The binder covers a mixed surface on the preprotein translocase subunit SecB from Eubacteriales: phenylalanines on strands, a helical face bearing leucines and polar side chains, and loops near both ends of the chain.

Target sequence: MESMFQFTNPALTGLEFGLNEGFNSKENKEVQIQINMSVSVNRNESRNEAEVTLKIELGEKSSEMPFFITALEAARFRWGEEMEEALVNKLLNQNAPSLLLSYVRPIVTQITAASPFGAYNIPFINFTHKK

Starting design, a 94-residue minibinder: SGASDEEYIEMLSRLLRENAPAQEIHRAIAQIFFALGGDALRFARILARVIEENPNAAGVAFVKQAFVGLAHDMLNDVSPEEREQVEAIMREVQ

This is the structural model for those sequences.
Amino acid sequence: MESMFQFTNPALTGLEFGLNEGFNSKENKEVQIQINMSVSVNRNESRNEAEVTLKIELGEKSSEMPFFITALEAARFRWGEEMEEALVNKLLNQNAPSLLLSYVRPIVTQITAASPFGAYNIPFINFTHKK
Amino acid sequence: SGASDEEYIEMLSRLLRENAPAQEIHRAIAQIFFALGGDALRFARILARVIEENPNAAGVAFVKQAFVGLAHDMLNDVSPEEREQVEAIMREVQ
């Protein structure tokens, strides 16, 4: 199947995962995992191509969090000459990060499931609120 | 050029019938997601049809999981009415 918007298989380009040694589950039973995300879009002005990278940070290096994770997921995107610039920008800034996140979700679930704290699933994200 | 909804439905249904690896199903879903240009309602309807027509396929649980994640994250510049329609479909396929 062919579309006007093509992409490489998303790849995990970086991963850091650790458990916080000082975390006391009895004192911190209802911990909400801190989430920070950023998206980098690097367009090749002459080729209708872009590299999009999603960086997601879960938890932090702190005795108040059970773990910390930094994950980097990236893909290259290419589009046809006839595609409108407004649509391209929407797809690169909203749909591409959503796609990259869909590849990160199972990775995070699997690695946290191997920890003493049990599986963590990244909550749903609305990329339109962040721009 | 874009395929018809029926062509997308048949493509995914075929992957399910053939017990394709989850990675291949995921990529096919992603290709449809982009081909529809962010049309969340059309995407949701296609995936709901695939799920409904293949209820006993081994890979259908994966399609449900990928659909709910991607469709929810896609609720970008949609109207409140369209958001409600997509969310109703997501509840229905659960």

The binder's helix 2 lies across the target's Phe5, Phe7 and Phe77 and the helical stretch from Asn95 to Tyr103. Its helix 4 reaches the target's Ser102, Arg105 and the loop around Phe124. All structures and outcomes here are predictions from modelled interfaces, not measurements. Each design adds one mutation to the parent, meaning the best design so far.

## Design 1: H26F

Predicted affinity for the H26F variant goes down. The binder's His26, on helix 2, rests against the target's Ser102 and Tyr103 and hydrogen-bonds to the serine. Phenylalanine touches the same residues but has no polar atom to offer, so the missing bond is the likely cost.

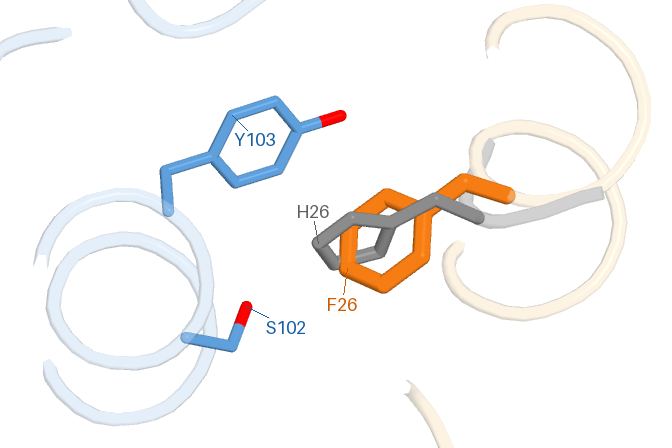
H26F, with the old side chain in gray, the new one in orange, and the target's Ser102 and Tyr103 in blue. These views use one predicted model apiece and draw its polar contacts as dashes; the text goes by what most predictions agree on, which may be fewer bonds.

## Design 2: F33R

With F33R, the complex is likely far looser than with the parent. The binder's Phe33, on helix 2, lies against the target's Asn95, whereas the arginine cannot be placed reliably. A flexible, charged side chain may be a poor substitute for the ring, but there are no dependable contacts to confirm this.

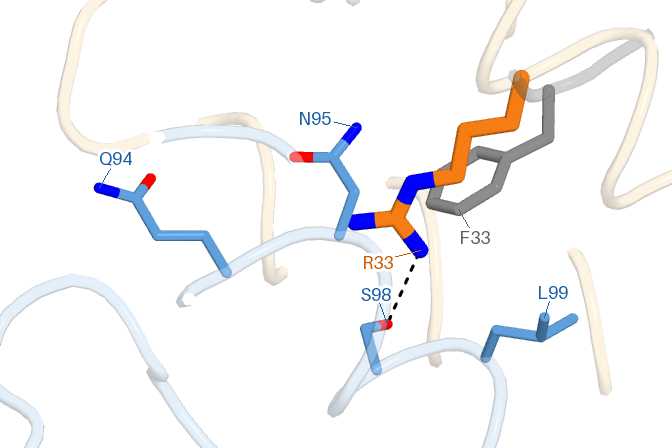
F33R beside the target's Gln94, Asn95, Ser98 and Leu99.

## Design 3: V68L

If V68L is introduced, binding is expected to improve, and this design becomes the parent. The binder's Val68, on helix 4, sits against the target's Phe124, which leucine only grazes, so the local contact does not explain the gain.

Elsewhere, the binder's Phe33 and Leu70 now reach the target's Ser98, and the backbone of binder Gly37 hydrogen-bonds to target Asn95. These changes may outweigh the loss of a contact with target Met1 and of the salt bridge between binder Asp73 and target Arg105.

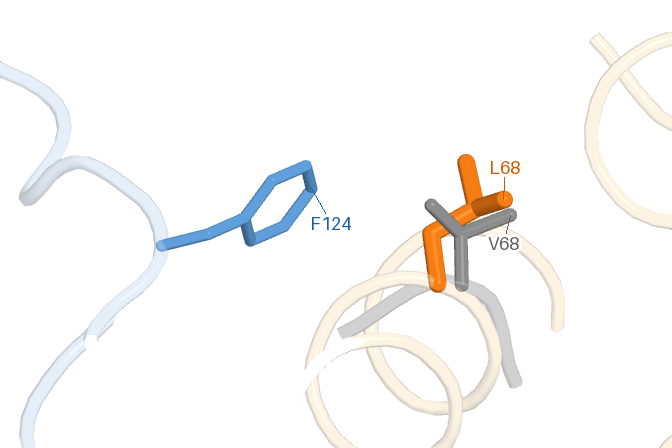
V68L beside the target's Phe124.

## Design 4: H26W

Predicted affinity after H26W stands far below that of the parent. Like phenylalanine, tryptophan stays against the target's Ser102 and Tyr103 but loses the hydrogen bond to the serine. Both results suggest that an aromatic ring alone is not enough here, and the bulk of the indole may add to the penalty.

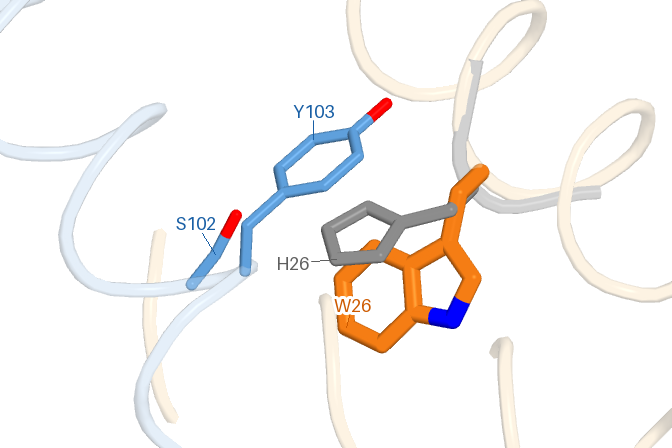
H26W with the target's Ser102 and Tyr103.

## Design 5: R27H

For R27H, the computed call is far worse. The binder's Arg27, on helix 2, hydrogen-bonds to the target's Asn9 and Phe7 backbone. The shorter histidine keeps the Asn9 bond and trades the backbone bond for one to target Tyr103. Farther away, the binder's Gly37, Leu70 and Asp73 lose contacts with the target's Asn95, Ser98 and Phe127, respectively, so the cost may be spread across the interface.

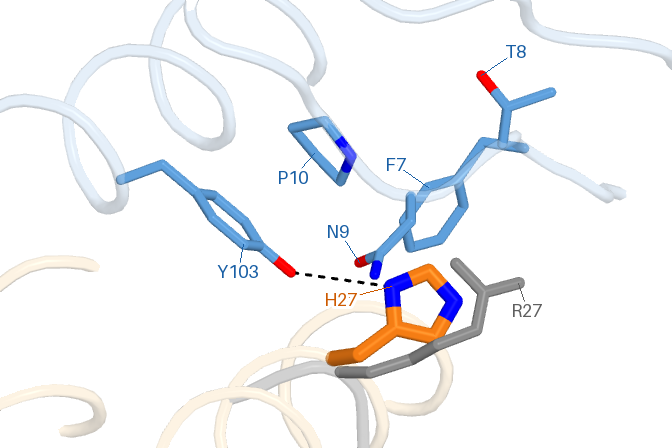
R27H among the target's Phe7, Asn9 and Tyr103.

## Design 6: F34Y

The modelled verdict on F34Y is much weaker binding. The binder's Phe34, on helix 2, nestles in a largely nonpolar pocket formed by the target's Phe5, Phe7, Phe77, Leu91, Asn95, Ala96 and Leu99. Tyrosine gains a hydrogen bond to the backbone of target Arg78 but loses touch with Asn95 and Ala96. Accommodating the hydroxyl probably draws the ring away from the pocket's helical wall.

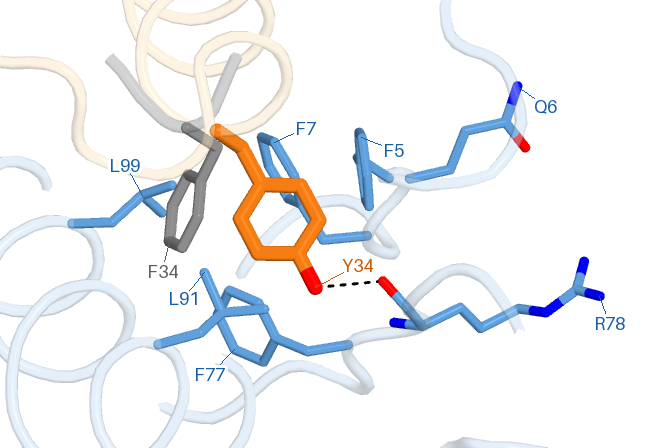
F34Y among the target's Phe5, Phe7, Phe77, Arg78, Leu91 and Leu99.

## Design 7: F33N

Predicted affinity for the F33N variant drops. In this parent, the binder's Phe33 covers the target's Asn95 and Ser98, and asparagine replaces that coverage with a hydrogen bond to Asn95. Taken with F33R, this suggests that a broad nonpolar face suits the position, even though its partners are polar.

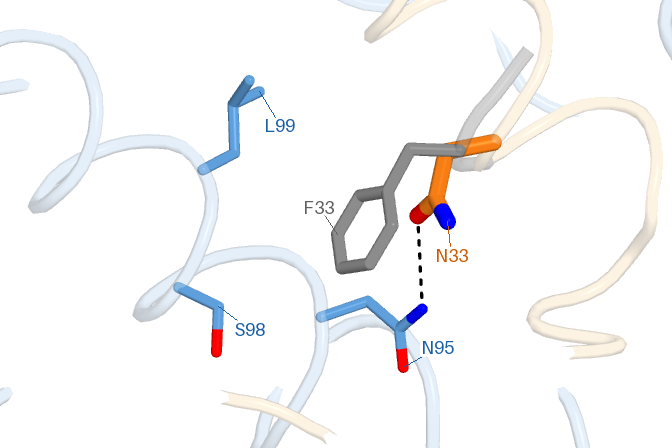
F33N near the target's Asn95, Ser98 and Leu99.

## Design 8: A30G

The complex bearing A30G is likely tighter than the parent's, and the mutation is carried forward with V68L. The binder's Ala30, on helix 2, contacts the target's Phe7 and Leu99, while glycine hardly reaches them. The bond from binder Gly37 to target Asn95 also disappears. Removing the methyl might let neighbours settle better, but glycine usually destabilizes a helix, and the contacts do not account for the gain.

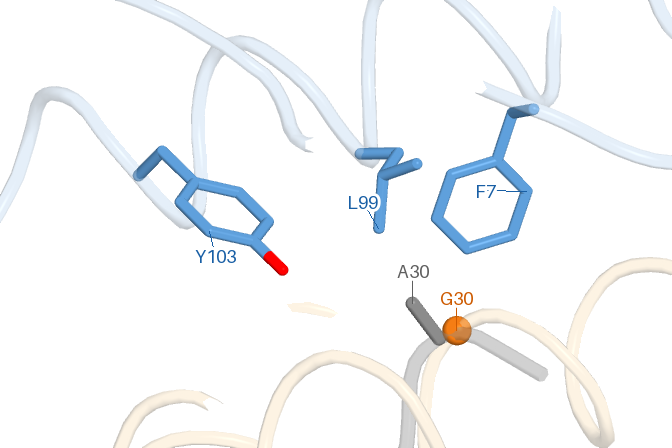
A30G facing the target's Phe7, Leu99 and Tyr103.

## Design 9: G37L

If G37L is introduced, binding is predicted to strengthen, and it joins V68L and A30G in the parent. The binder's Gly37, in the loop after helix 2, offers only a backbone hydrogen bond to the target's Lys90. Leucine instead lays a side chain against target Leu91 and Asn95, plausibly extending the nonpolar patch around binder Phe34.

The binder's Leu68 also closes onto target Phe124, and binder Asp73 gains hydrogen bonds to target Gln94 and Asn95. Some packing against target Ala96 and Ser98 is given up.

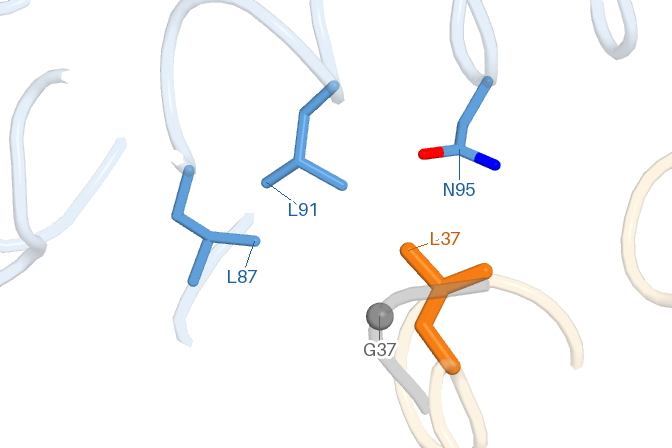
G37L alongside the target's Leu87, Leu91 and Asn95.

## Design 10: Y8R

Computed affinity after Y8R is about level with that of the parent, which is retained. On binder helix 1, tyrosine's contact with the target's Met1 gives way to a salt bridge with Glu2. A charge pair at a probably mobile, solvated chain end may be worth no more than the contact it replaces.

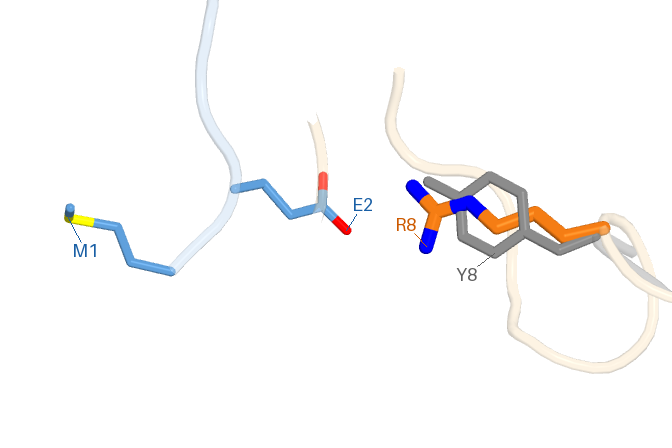
Y8R by the target's Met1 and Glu2.

## Design 11: A35E

For A35E, the predicted call is no real difference, so the parent stays. The binder's Ala35, on helix 2, just brushes the target's Ser3. The longer glutamate makes fuller contact but forms no salt bridge or hydrogen bond, and extra contact with this terminal loop seems to add little.

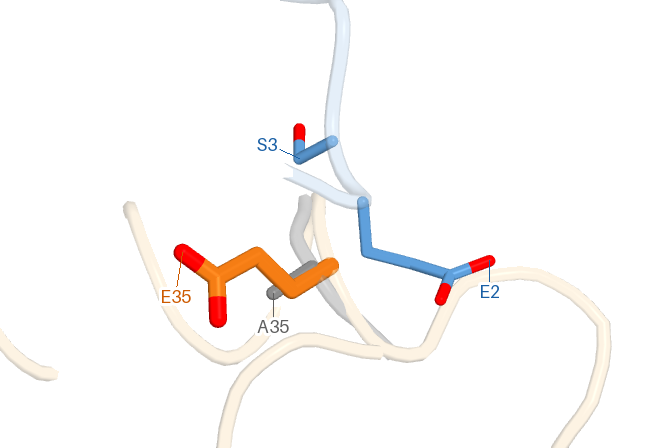
A35E near the target's Glu2 and Ser3.

## Design 12: S1R

The verdict on S1R is that modelled binding holds steady, and the mutation is not kept. Ser1, at the binder's N-terminus, scarcely meets the target's Glu2. Arginine finds no lasting partner despite its complementary charge, perhaps because both chain ends are flexible.

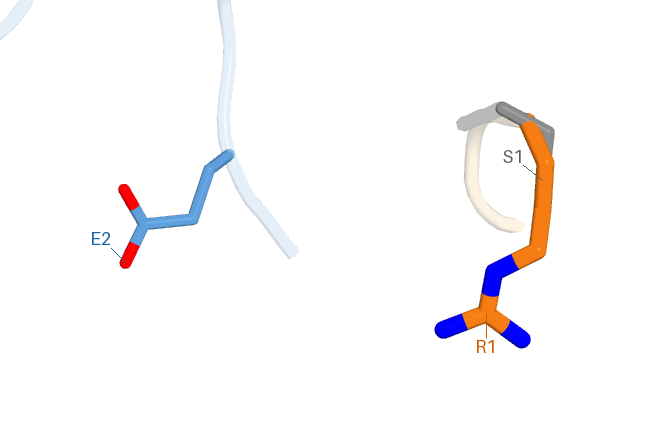
S1R with the target's Glu2.

## Design 13: R27D

Predicted affinity for the R27D variant stays about the same, leaving the parent in place. The binder's Arg27 hydrogen-bonds to the target's Phe7 backbone and Asn9 and, through its own backbone, to target Tyr103. Aspartate bonds only to Tyr103. That a shorter, oppositely charged residue is tolerated suggests the arginine's bonds are dispensable in this parent.

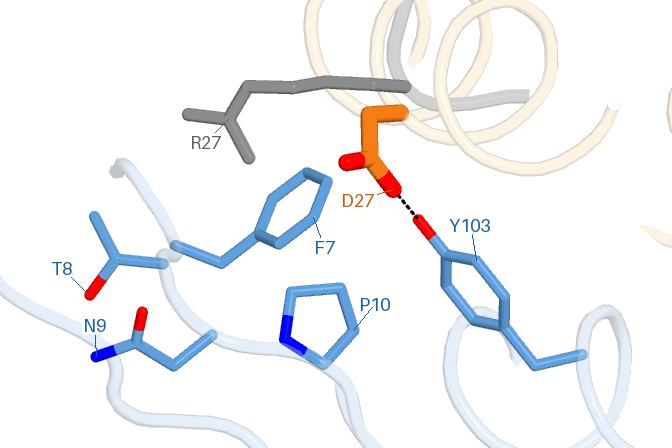
R27D among the target's Phe7, Asn9 and Tyr103.

## Design 14: N76Q

The complex bearing N76Q is likely about as tight as the parent's, and the mutation is not carried forward. Lengthening this amide on binder helix 4 moves its contact from the target's Thr128 to Asn126. The binder's His72 and Asp77 gain hydrogen bonds to target Asn126 and Gln94, respectively, but these may merely replace bonds to water.

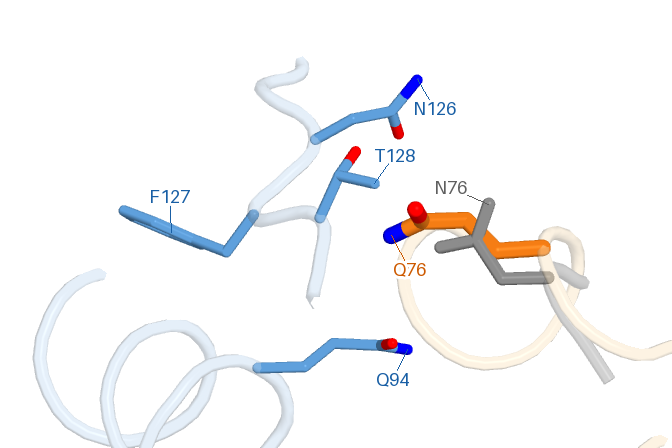
N76Q near the target's Gln94, Asn126, Phe127 and Thr128.

## Design 15: R27H

If R27H is introduced into the present parent, binding is expected to stay about the same, so arginine remains. This time histidine preserves the hydrogen bonds to the target's Phe7 backbone and Tyr103, and leans on Asn9 without bonding to it.

The same mutation is predicted to be far worse in design 5, whose parent lacks A30G and G37L. The tolerance evidently depends on that background, though neither mutation can be singled out.

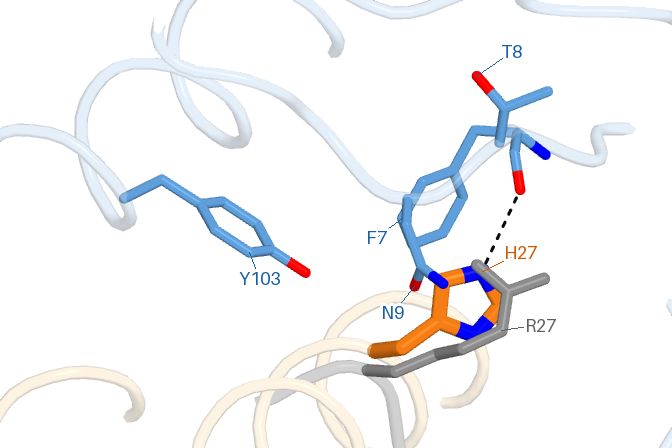
R27H beside the target's Phe7, Thr8, Asn9 and Tyr103.

## Design 16: F34W

Modelled affinity after F34W stands below that of the parent. Tryptophan keeps the contacts with the target's pocket phenylalanines and, like tyrosine, hydrogen-bonds to the Arg78 backbone. It also loses target Leu99, and the binder shifts: its Gln31, Leu37 and Leu68 part from the target's Phe7, Asn95 and Phe124, respectively. The larger ring apparently fits only by unsettling its surroundings.

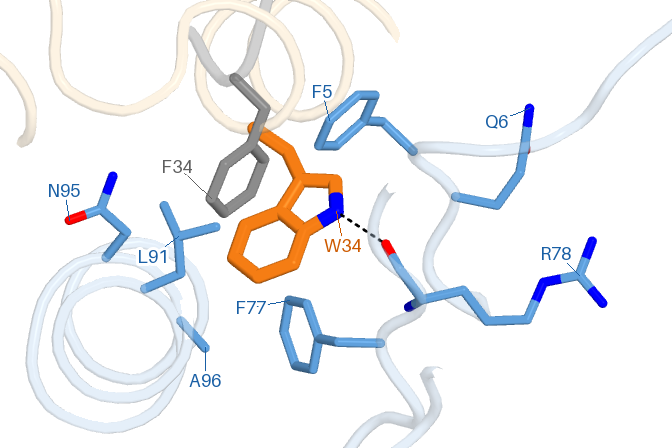
F34W among the target's Phe5, Phe77, Arg78, Leu91 and Asn95.

## Design 17: Q31E

For Q31E, the computed call is little difference, and the parent stands. At this site on binder helix 2, glutamine and glutamate both rest against the target's Phe7. Their shared shape seems to matter more than the charge.

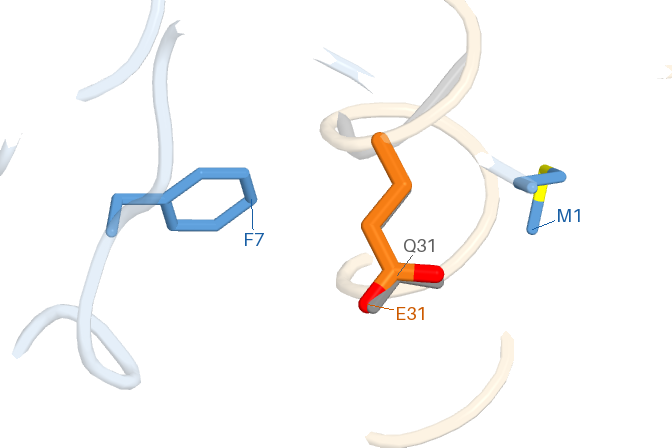
Q31E with the target's Met1 and Phe7.

## What the target wants

The best design overall is design 9, which carries A30G, G37L and V68L. It has a confidently modelled interface and is predicted to bind far better than the start.

Final sequence: SGASDEEYIEMLSRLLRENAPAQEIHRAIGQIFFALLGDALRFARILARVIEENPNAAGVAFVKQAFLGLAHDMLNDVSPEEREQVEAIMREVQ

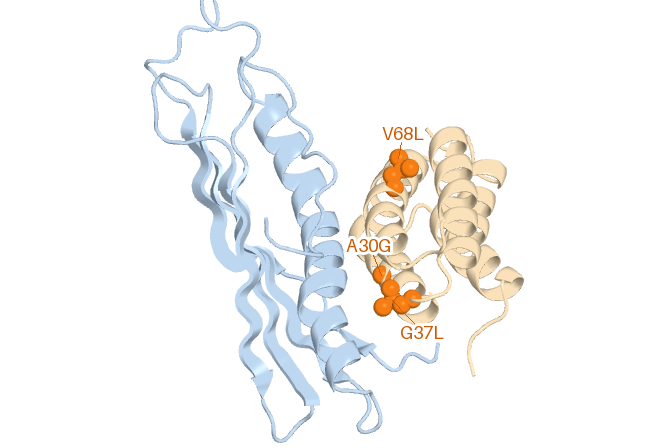
The final complex, with the target in pale blue, the binder in pale orange, and the side chains that differ from the start as orange spheres.

The predictions favor an interface anchored by the binder's helix 2. Phe34 fills the target's aromatic pocket, Phe33 covers target Asn95, and His26 supplies a compact ring that hydrogen-bonds to target Ser102. They also favor glycine at binder position 30, a leucine at 37 to reach target Leu91, and a leucine at 68 beside target Phe124, although the reasons at 30 and 68 are uncertain.

The substitutions to avoid, by the same predictions, are larger rings at binder positions 26 and 34 and polar or charged residues at 33. Adding charge opposite the target's N-terminus brings no expected gain, nor do conservative changes at binder positions 31 and 76. Arginine is the safer choice at 27, since tolerance of a replacement there depends on the rest of the binder.